# Mutations in a minibinder against a COQ10 START domain protein

The binder covered a largely hydrophobic helical surface of the target, coenzyme Q-binding protein COQ10 START domain-containing protein, together with a neighboring strand and loops. Basic side chains and an aspartate bordered this patch. The starting binder had 63 residues in three helices.

Target sequence: MGNLGGVASAEVDAPIDVIYALLEDVAIAPEWQSGLLEMTVLKRDAQGRPLRCKTSSDAKVRVISTEVEFSYEPGTAVRWKQVKGDLKSLVGAWELQDLGGGRTKVTYRLNGDPGRVLGMMVRGPVEGRIREKMVDVRPGEVVARLAAG

Starting binder sequence: DDDDDDDERLMRLIRAIMFIFARDGDGDDVDEFYARVQPFVSPEQRRALREMKEEVDEFRRNQ

Backbone model:
């Protein structure tokens, strides 16, 4: 079947704990992740971290929305999966690797199943363009957010 | 479960992709995707797609 998404990484001049703290605060993702309009917390876990959220893309006229469930591996990863939405499945993650010396490898991973028909429509060059806009930009946005702050 | 809404779900996803491409001002990506969709849709869906494309083109002009 078709596959929407991909993997992108960058080495960032910031300690892993600083980056993890940014990524764990998923409710503010629309402030710095392009194309993300909304992240509304529906439920929180026992530690007060967002567990279930409603998220929407940036399309002024009509907004496609998804409900996602987050899980957290402190200092290492923030993961999510679609629990309501139009794709057959959607799984994503930020993954962090300490490189030492105050540097971190930041990886963004997204894997969506568009189903058979849409999968055929997006196969090839369109798939790559979607990946560029939804995946490849993400590690650089971490760099940009940290520079602004 | 998802089989019941395949056409409506498909049209919502097509719309979402068109707007993803449109938000960065790249009309070539929108036009390319619009063309790629044509062989997969019914005449009725093509009418809806034309309206959708007009909305997307207006969004591009106004950003």
């Amino acid at each position: 079947m078709g596959n929407l998404g991909g993997v992108a990484s960058a080495e960032v001049d910031a300690p892993i704990d600083v980056i993890y703290a940014l990524l764990e605060d998923v409710a503010i993702a629309p402030e710095w992740q392009s194309g993300l309009l909304e992240m509304t917390v529906l439920k929180r876990d026992a530690q007060g971290r967002p567990l279930r959220c409603k998220t929407s893309s940036d399309a002024k006229v009509r907004v496609i929305s998804t409900e996602v469930e987050f899980s957290y591996e402190p200092g290492t990863a923030v993961r999510w999966k679609q629990v309501k939405g139009d794709l057959k499945s959607l799984v994503g993650a930020w993954e962090l690797q300490d490189l030492g010396g105050g540097r971190t490898k930041v990886t963004y991973r997204l894997n969506g199943d568009p189903g058979r028909v849409l999968g055929m429509m997006v196969r090839g060059p369109v798939e790559g363009r979607i990946r560029e806009k939804m995946v490849d930009v993400r590690p650089g946005e971490v760099v940009a957010r940290l520079a602004a702050g | 479960d998802d089989d019941d809404d395949d056409d409506e779900r498909l049209m919502r996803l097509i719309r979402a992709i068109m707007f993803i491409f449109a938000r960065d001002g790249d009309g070539d990506d929108v036009d390319e995707f619009y063309a790629r969709v044509q062989p997969f849709v019914s005449p009725e869906q093509r009418r809806a797609l034309r309206e959708m494309k007009e909305e997307v083109d207006e969004f591009r002009r106004n950003q």

Binder helix 1 stretched from target Asp86 to Lys133, while helix 2 lay against the target between Met120 and Lys133. All structures and mutational effects described here came from computation, and none was measured in the laboratory. Each design was made from the best one so far, called the parent sequence.

## Ile17→Ala

Ile17, in binder helix 1, rested against target Leu118 and Ile130. With alanine there, the design was far less likely to bind, by the model, and was discarded. No reliable binding arrangement emerged, possibly because the small methyl group left a cavity between the hydrophobic surfaces.

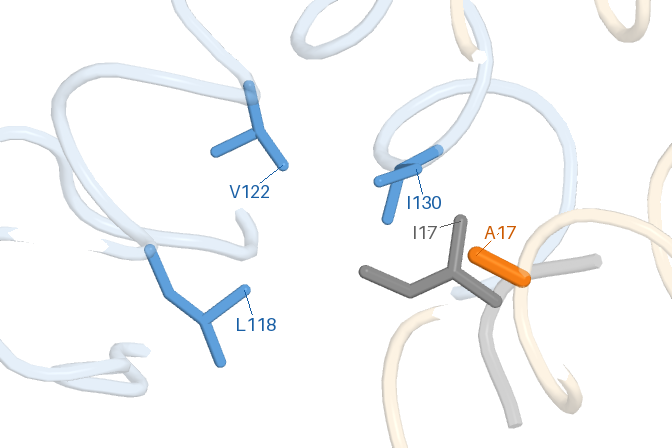
Ile17→Ala, with the old side chain in gray, the new in orange, and target Leu118, Val122 and Ile130 in blue. Dashes in these pictures mark polar contacts in a single prediction; a bond that most other predictions lack is treated as absent in the text.

## Glu32→Leu

Glu32, in helix 2, only grazed target Pro125 and Val126. Its replacement by leucine was expected to enhance affinity, and this design became the parent sequence. Leu32 settled against both residues, whose nonpolar side chains probably suited a hydrocarbon neighbor better than a carboxylate.

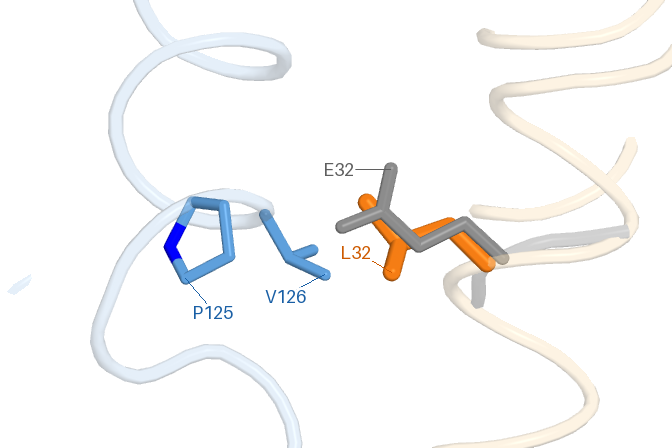
Glu32→Leu beside target Pro125 and Val126.

## Phe21→Val

The ring of Phe21, in helix 1, contacted target Val126, Arg129, Ile130 and Lys133. The valine design came out behind in the prediction and was dropped. Val21 scarcely reached Arg129 and Ile130, suggesting that the site needed a larger side chain. Added contacts from binder Arg23 to target Lys133 and binder Phe33 to target Met121 did not compensate.

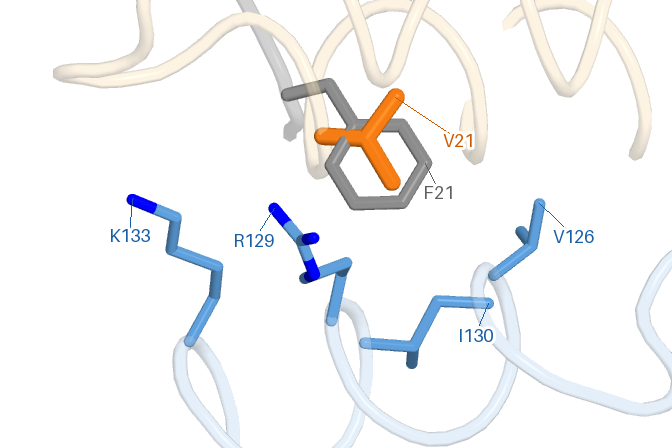
Phe21→Val with target Val126, Arg129, Ile130 and Lys133.

## Leu10→Tyr

Leu10, in helix 1, lay against target Val117, Leu118 and Met121. Tyrosine was predicted to be harmful and was not kept. Of those partners it retained only Val117, so the long polar ring apparently fitted the patch poorly. A new salt bridge from binder Asp3 to target Lys88 did not offset the loss.

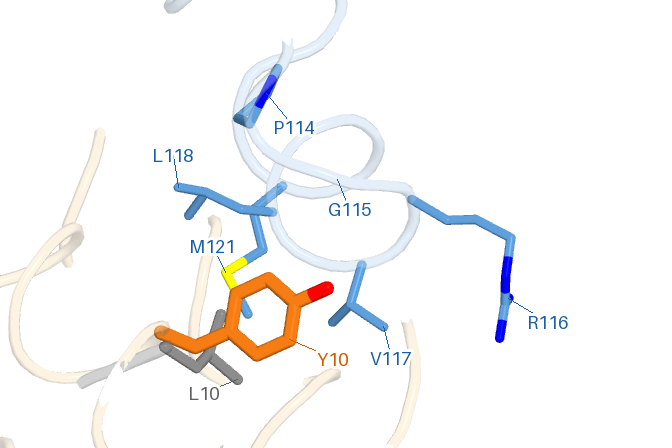
Leu10→Tyr near target Val117, Leu118 and Met121.

## Leu13→Lys, Ile14→Val and Phe40→Leu

In helix 1, Leu13 touched target Ile64, Asp86, Leu87 and Leu118, and Ile14 touched target Met121. Phe40, in helix 2, met target Val117, Met120 and Met121. The triple mutant was expected to be a much weaker binder and was rejected. The model could not place it with confidence. Putting lysine's charge among hydrophobic residues was a plausible cause, although no mutation was isolated.

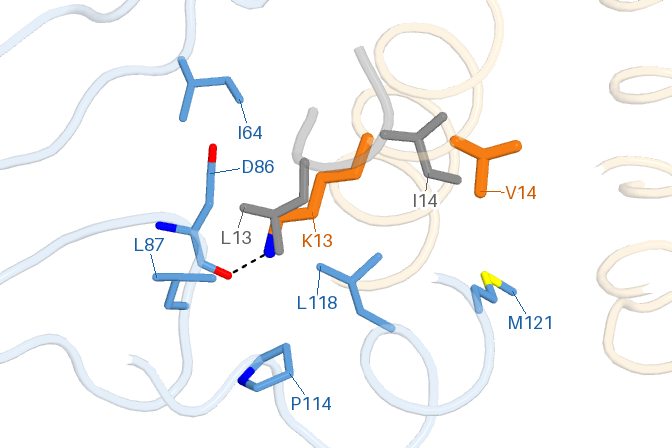
Leu13→Lys and Ile14→Val with target Ile64, Asp86, Leu87, Leu118 and Met121.

## Arg23→Lys

Arg23, late in helix 1, brushed target Gly35 and Ser57. Lysine left the prediction essentially unchanged, and the parent sequence stayed. Lys23 made only glancing contact with target Asp58, consistent with a peripheral site that accepted either basic residue.

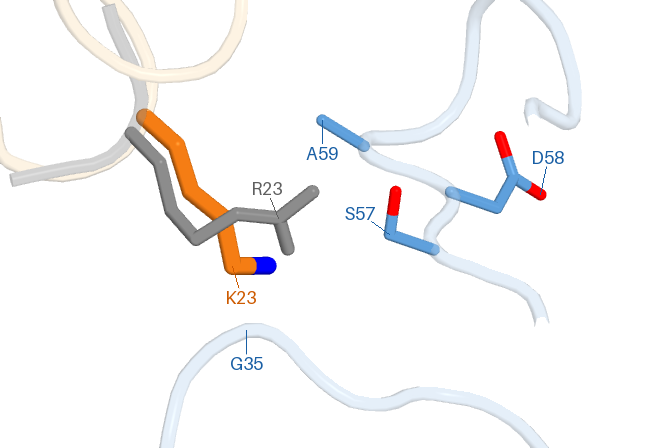
Arg23→Lys near target Gly35, Ser57 and Asp58.

## Leu13→Tyr

Leu13, seated among target Ile64, Asp86, Leu87 and Leu118, was next mutated alone. Tyrosine was expected to reduce affinity sharply, so leucine remained. No dependable complex was obtained; the ring may have been too bulky or too polar for this recess.

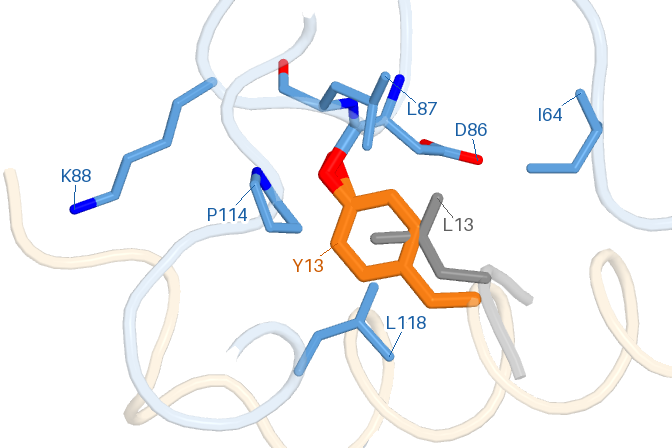
Leu13→Tyr with target Ile64, Asp86, Leu87 and Leu118.

## Ile20→Leu

In the parent sequence, Ile20 of helix 1 leaned on target Lys133. The leucine design came out ahead in the prediction and was carried forward. Leu20 also reached target Ile130 and Met134. Because the two isomers are equal in size, the gain probably reflected shape, leucine branching farther from the backbone.

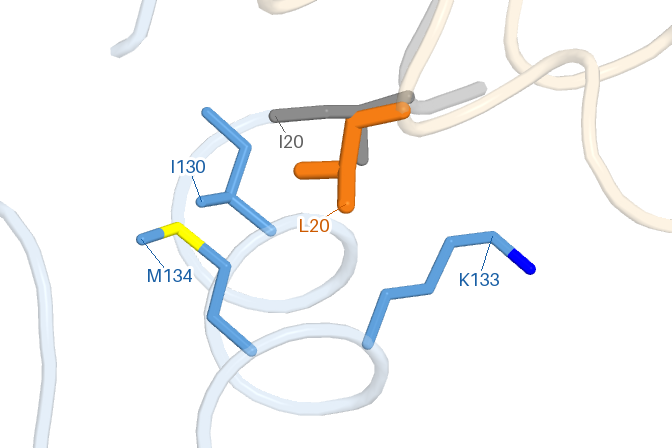
Ile20→Leu beside target Ile130, Lys133 and Met134.

## Asp29→Gln, Phe33→Ile and Arg36→Phe

Along helix 2, Asp29 formed a salt bridge with target Arg129, and Phe33 touched target Val126. Binder Arg36 hydrogen-bonded to the backbone of target Arg123 and contacted Pro125. Together the mutations were predicted to be very harmful, and none was kept.

Gln29 still touched Arg129, but Ile33 now met target Met121, and Phe36 met Met120 and Met121. The binder shifted, and its Leu10 and Ile14 lost Met121. Removal of the backbone hydrogen bond and the ring at position 33 may both have contributed.

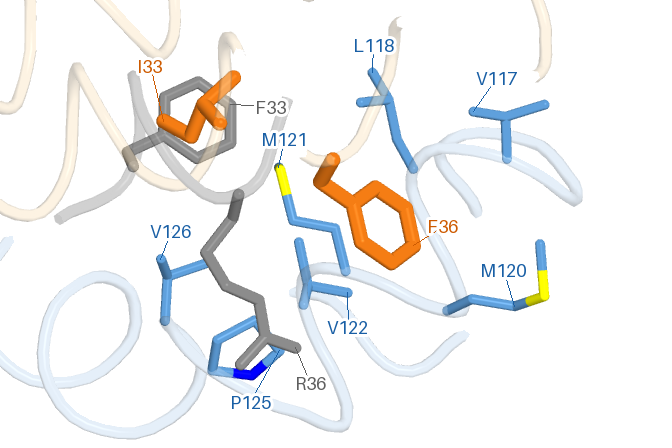
Arg36→Phe and Phe33→Ile with target Met120, Met121, Pro125 and Val126.

## Arg12→His, Leu20→Thr and Phe21→Glu

In helix 1, Arg12 paired with target Asp86, while Leu20 and Phe21 together covered target Val126, Arg129, Ile130 and Lys133. By the model, the combination was much less likely to bind, and it was set aside. Its position on the target was uncertain. Making two hydrophobic contact residues polar probably mattered, but that effect could not be separated from replacing the arginine.

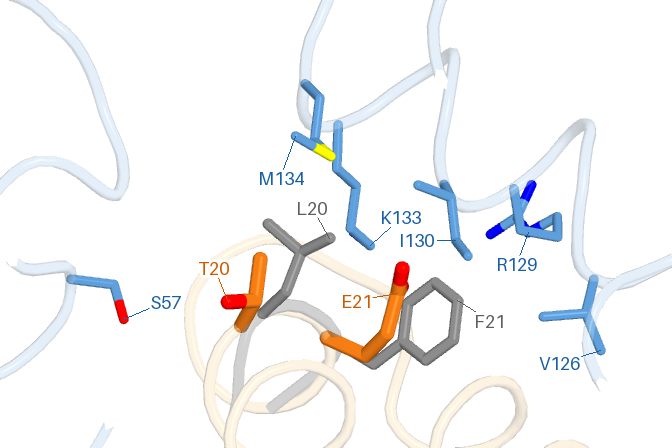
Leu20→Thr and Phe21→Glu, overlaid on the parent's pose, with target Val126, Arg129, Ile130, Lys133 and Met134.

## Asp26→Glu, Asp29→Tyr and Phe40→Glu

Asp26, in the loop after helix 1, had no lasting target contact. Binder Asp29 paired with target Arg129, and Phe40 covered target Val117, Met120 and Met121. The resulting design was expected to be a stronger binder and became the parent sequence.

The longer Glu26 formed salt bridges with target Arg129 and Lys133, while Tyr29 lay against Pro125 and Arg129. Glu40 hardly reached target Met121. Binder Phe33 gained target Met121 and Val122, although Leu20 lost target Met134. Moving the charge pairing to the loop may have freed position 29 for packing, but the individual contributions remained unresolved.

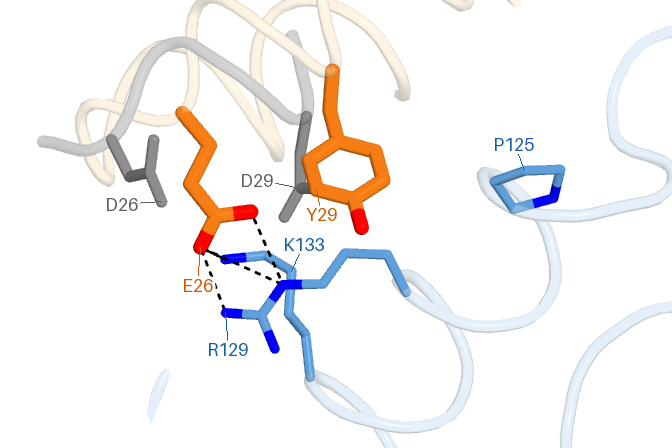
Asp29→Tyr and Asp26→Glu with target Pro125, Arg129 and Lys133.

## Met52→Leu

Met52, in helix 3, made no consistent contact with the target. Leucine was predicted to be harmless but offered no clear gain and was not adopted. It did not engage the target either, which likely explained the result.

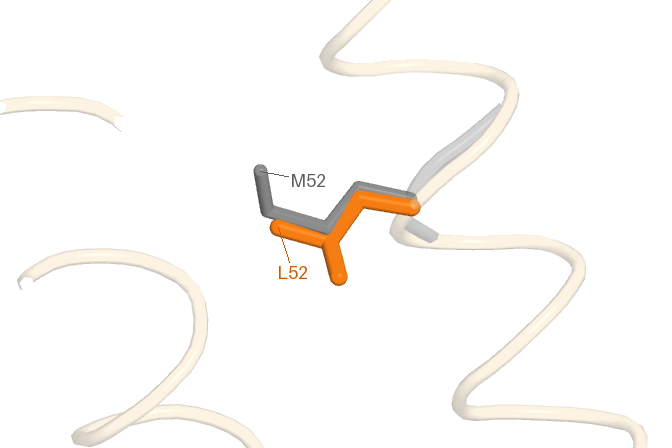
Met52→Leu, with no target residue near enough to be drawn.

## Leu13→Arg, Arg23→Gln and Phe33→Val

Binder Leu13 contacted target Asp86, Leu87 and Leu118, and Arg23 hydrogen-bonded to the backbone of target Gly35. Binder Phe33 spanned target Leu118, Met121, Val122 and Val126. This design fell far behind in the prediction and was discarded.

Arg13 hydrogen-bonded to the backbone of target Asp86 and Pro114 but lost Leu87. Gln23 gave up the Gly35 bond, and Val33 kept only Met121 and Val126. Binder Leu10 and Leu20 also lost target Leu118 and Ile130, respectively. Across the set, diminished hydrophobic packing seemed to outweigh the new hydrogen bonds.

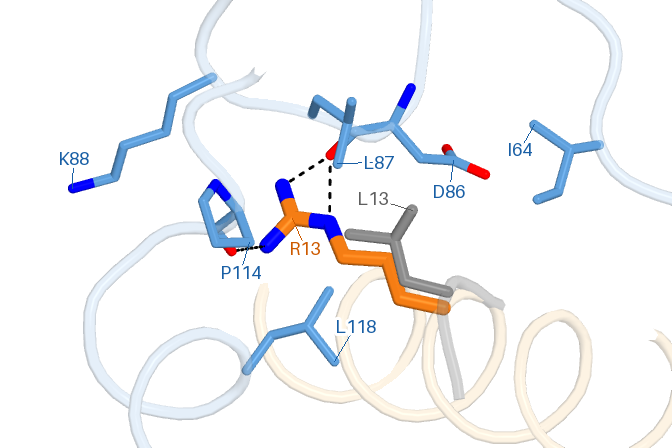
Leu13→Arg with target Asp86, Leu87, Pro114 and Leu118.

## Leu10→Phe, Glu26→Gln and Val37→Trp

Binder Leu10 touched target Val117, Leu118 and Met121, the last shared with Val37 of helix 2. Binder Glu26 bridged target Arg129 and Lys133. The mutations were expected to reduce affinity greatly and were not retained. With no trustworthy complex to inspect, crowding around Met121 and loss of the loop's salt bridges both remained possible causes.

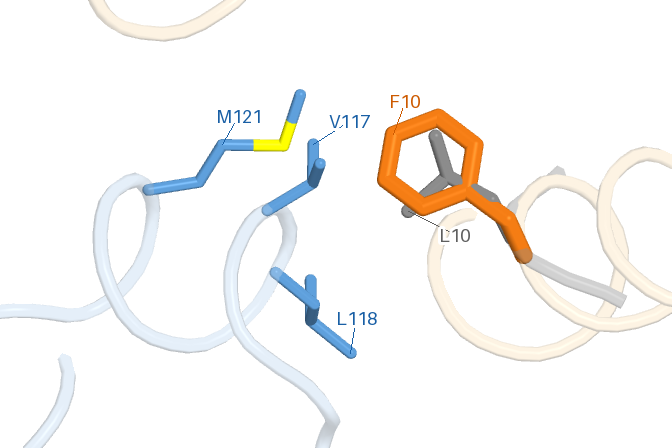
Leu10→Phe, overlaid on the parent's pose, with target Val117, Leu118 and Met121.

## Glu8→Ala

Glu8, in helix 1, had no stable partner on the target. The alanine design came out level in the prediction, and the parent sequence was kept. Ala8 likewise found no partner, suggesting that this position contributed little to the interface.

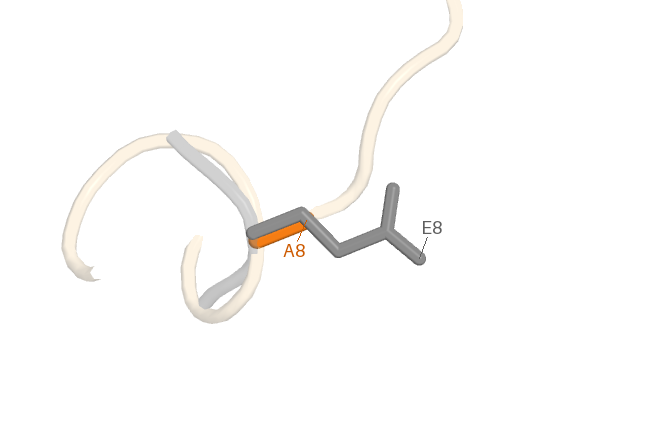
Glu8→Ala, with no target residue close enough to show.

## Ser42→Thr

Ser42, in the loop after helix 2, did not persistently touch the target. Threonine was expected to leave affinity about the same and was not carried forward. Thr42 also stayed off the interface, where an extra methyl group presumably mattered little.

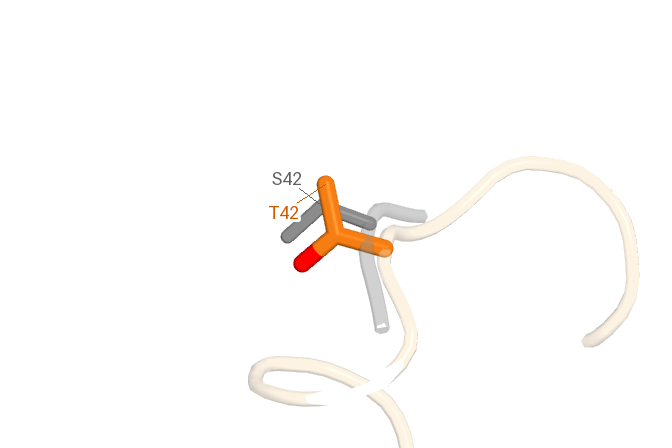
Ser42→Thr, with no target residue within drawing range.

## Ile20→Leu, Asp26→Glu, Asp29→Tyr, Glu32→Leu and Phe40→Glu together

The best design carried these five mutations. It came out far ahead of the starting binder in the prediction, and its interface was modelled with confidence.

Final binder sequence: DDDDDDDERLMRLIRAIMFLFARDGEGDYVDLFYARVQPEVSPEQRRALREMKEEVDEFRRNQ

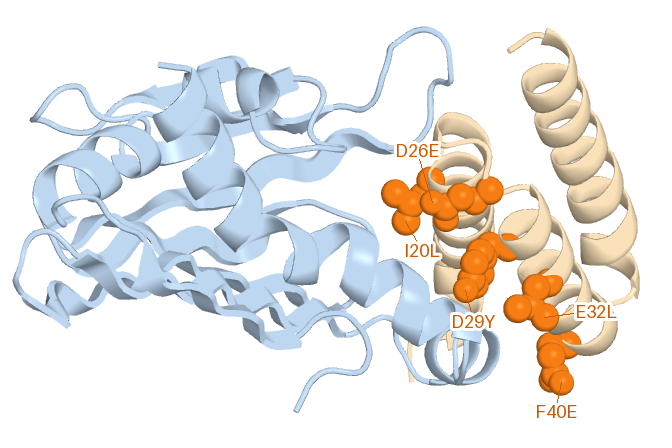
The final complex, with the target in pale blue, the binder in pale orange and the side chains that differ from the start as orange spheres.

The predictions favored aliphatic residues along binder helix 1: Leu10, Leu13 and Ile17 around target Leu118, and Leu20 against target Ile130 and Lys133. Beside them, position 21 did better with phenylalanine than with valine. On helix 2, they favored nonpolar Leu32 over target Pro125 and Val126. Combined mutations gave less direct support for aromatic Tyr29 and Phe33, for Arg36 bonding to the target backbone, and for acidic Glu26 facing target Arg129 and Lys133. Binder Phe40 appeared dispensable in that setting, and the single mutations at positions 8, 23, 42 and 52 made little difference.

The changes to avoid, by the model, were shrinking binder residue 17 or 21 and placing tyrosine at 10 or 13. Designs with a charge at 13 or 21, a smaller residue at 33, or added bulk around target Met121 also fared poorly, though always alongside other mutations.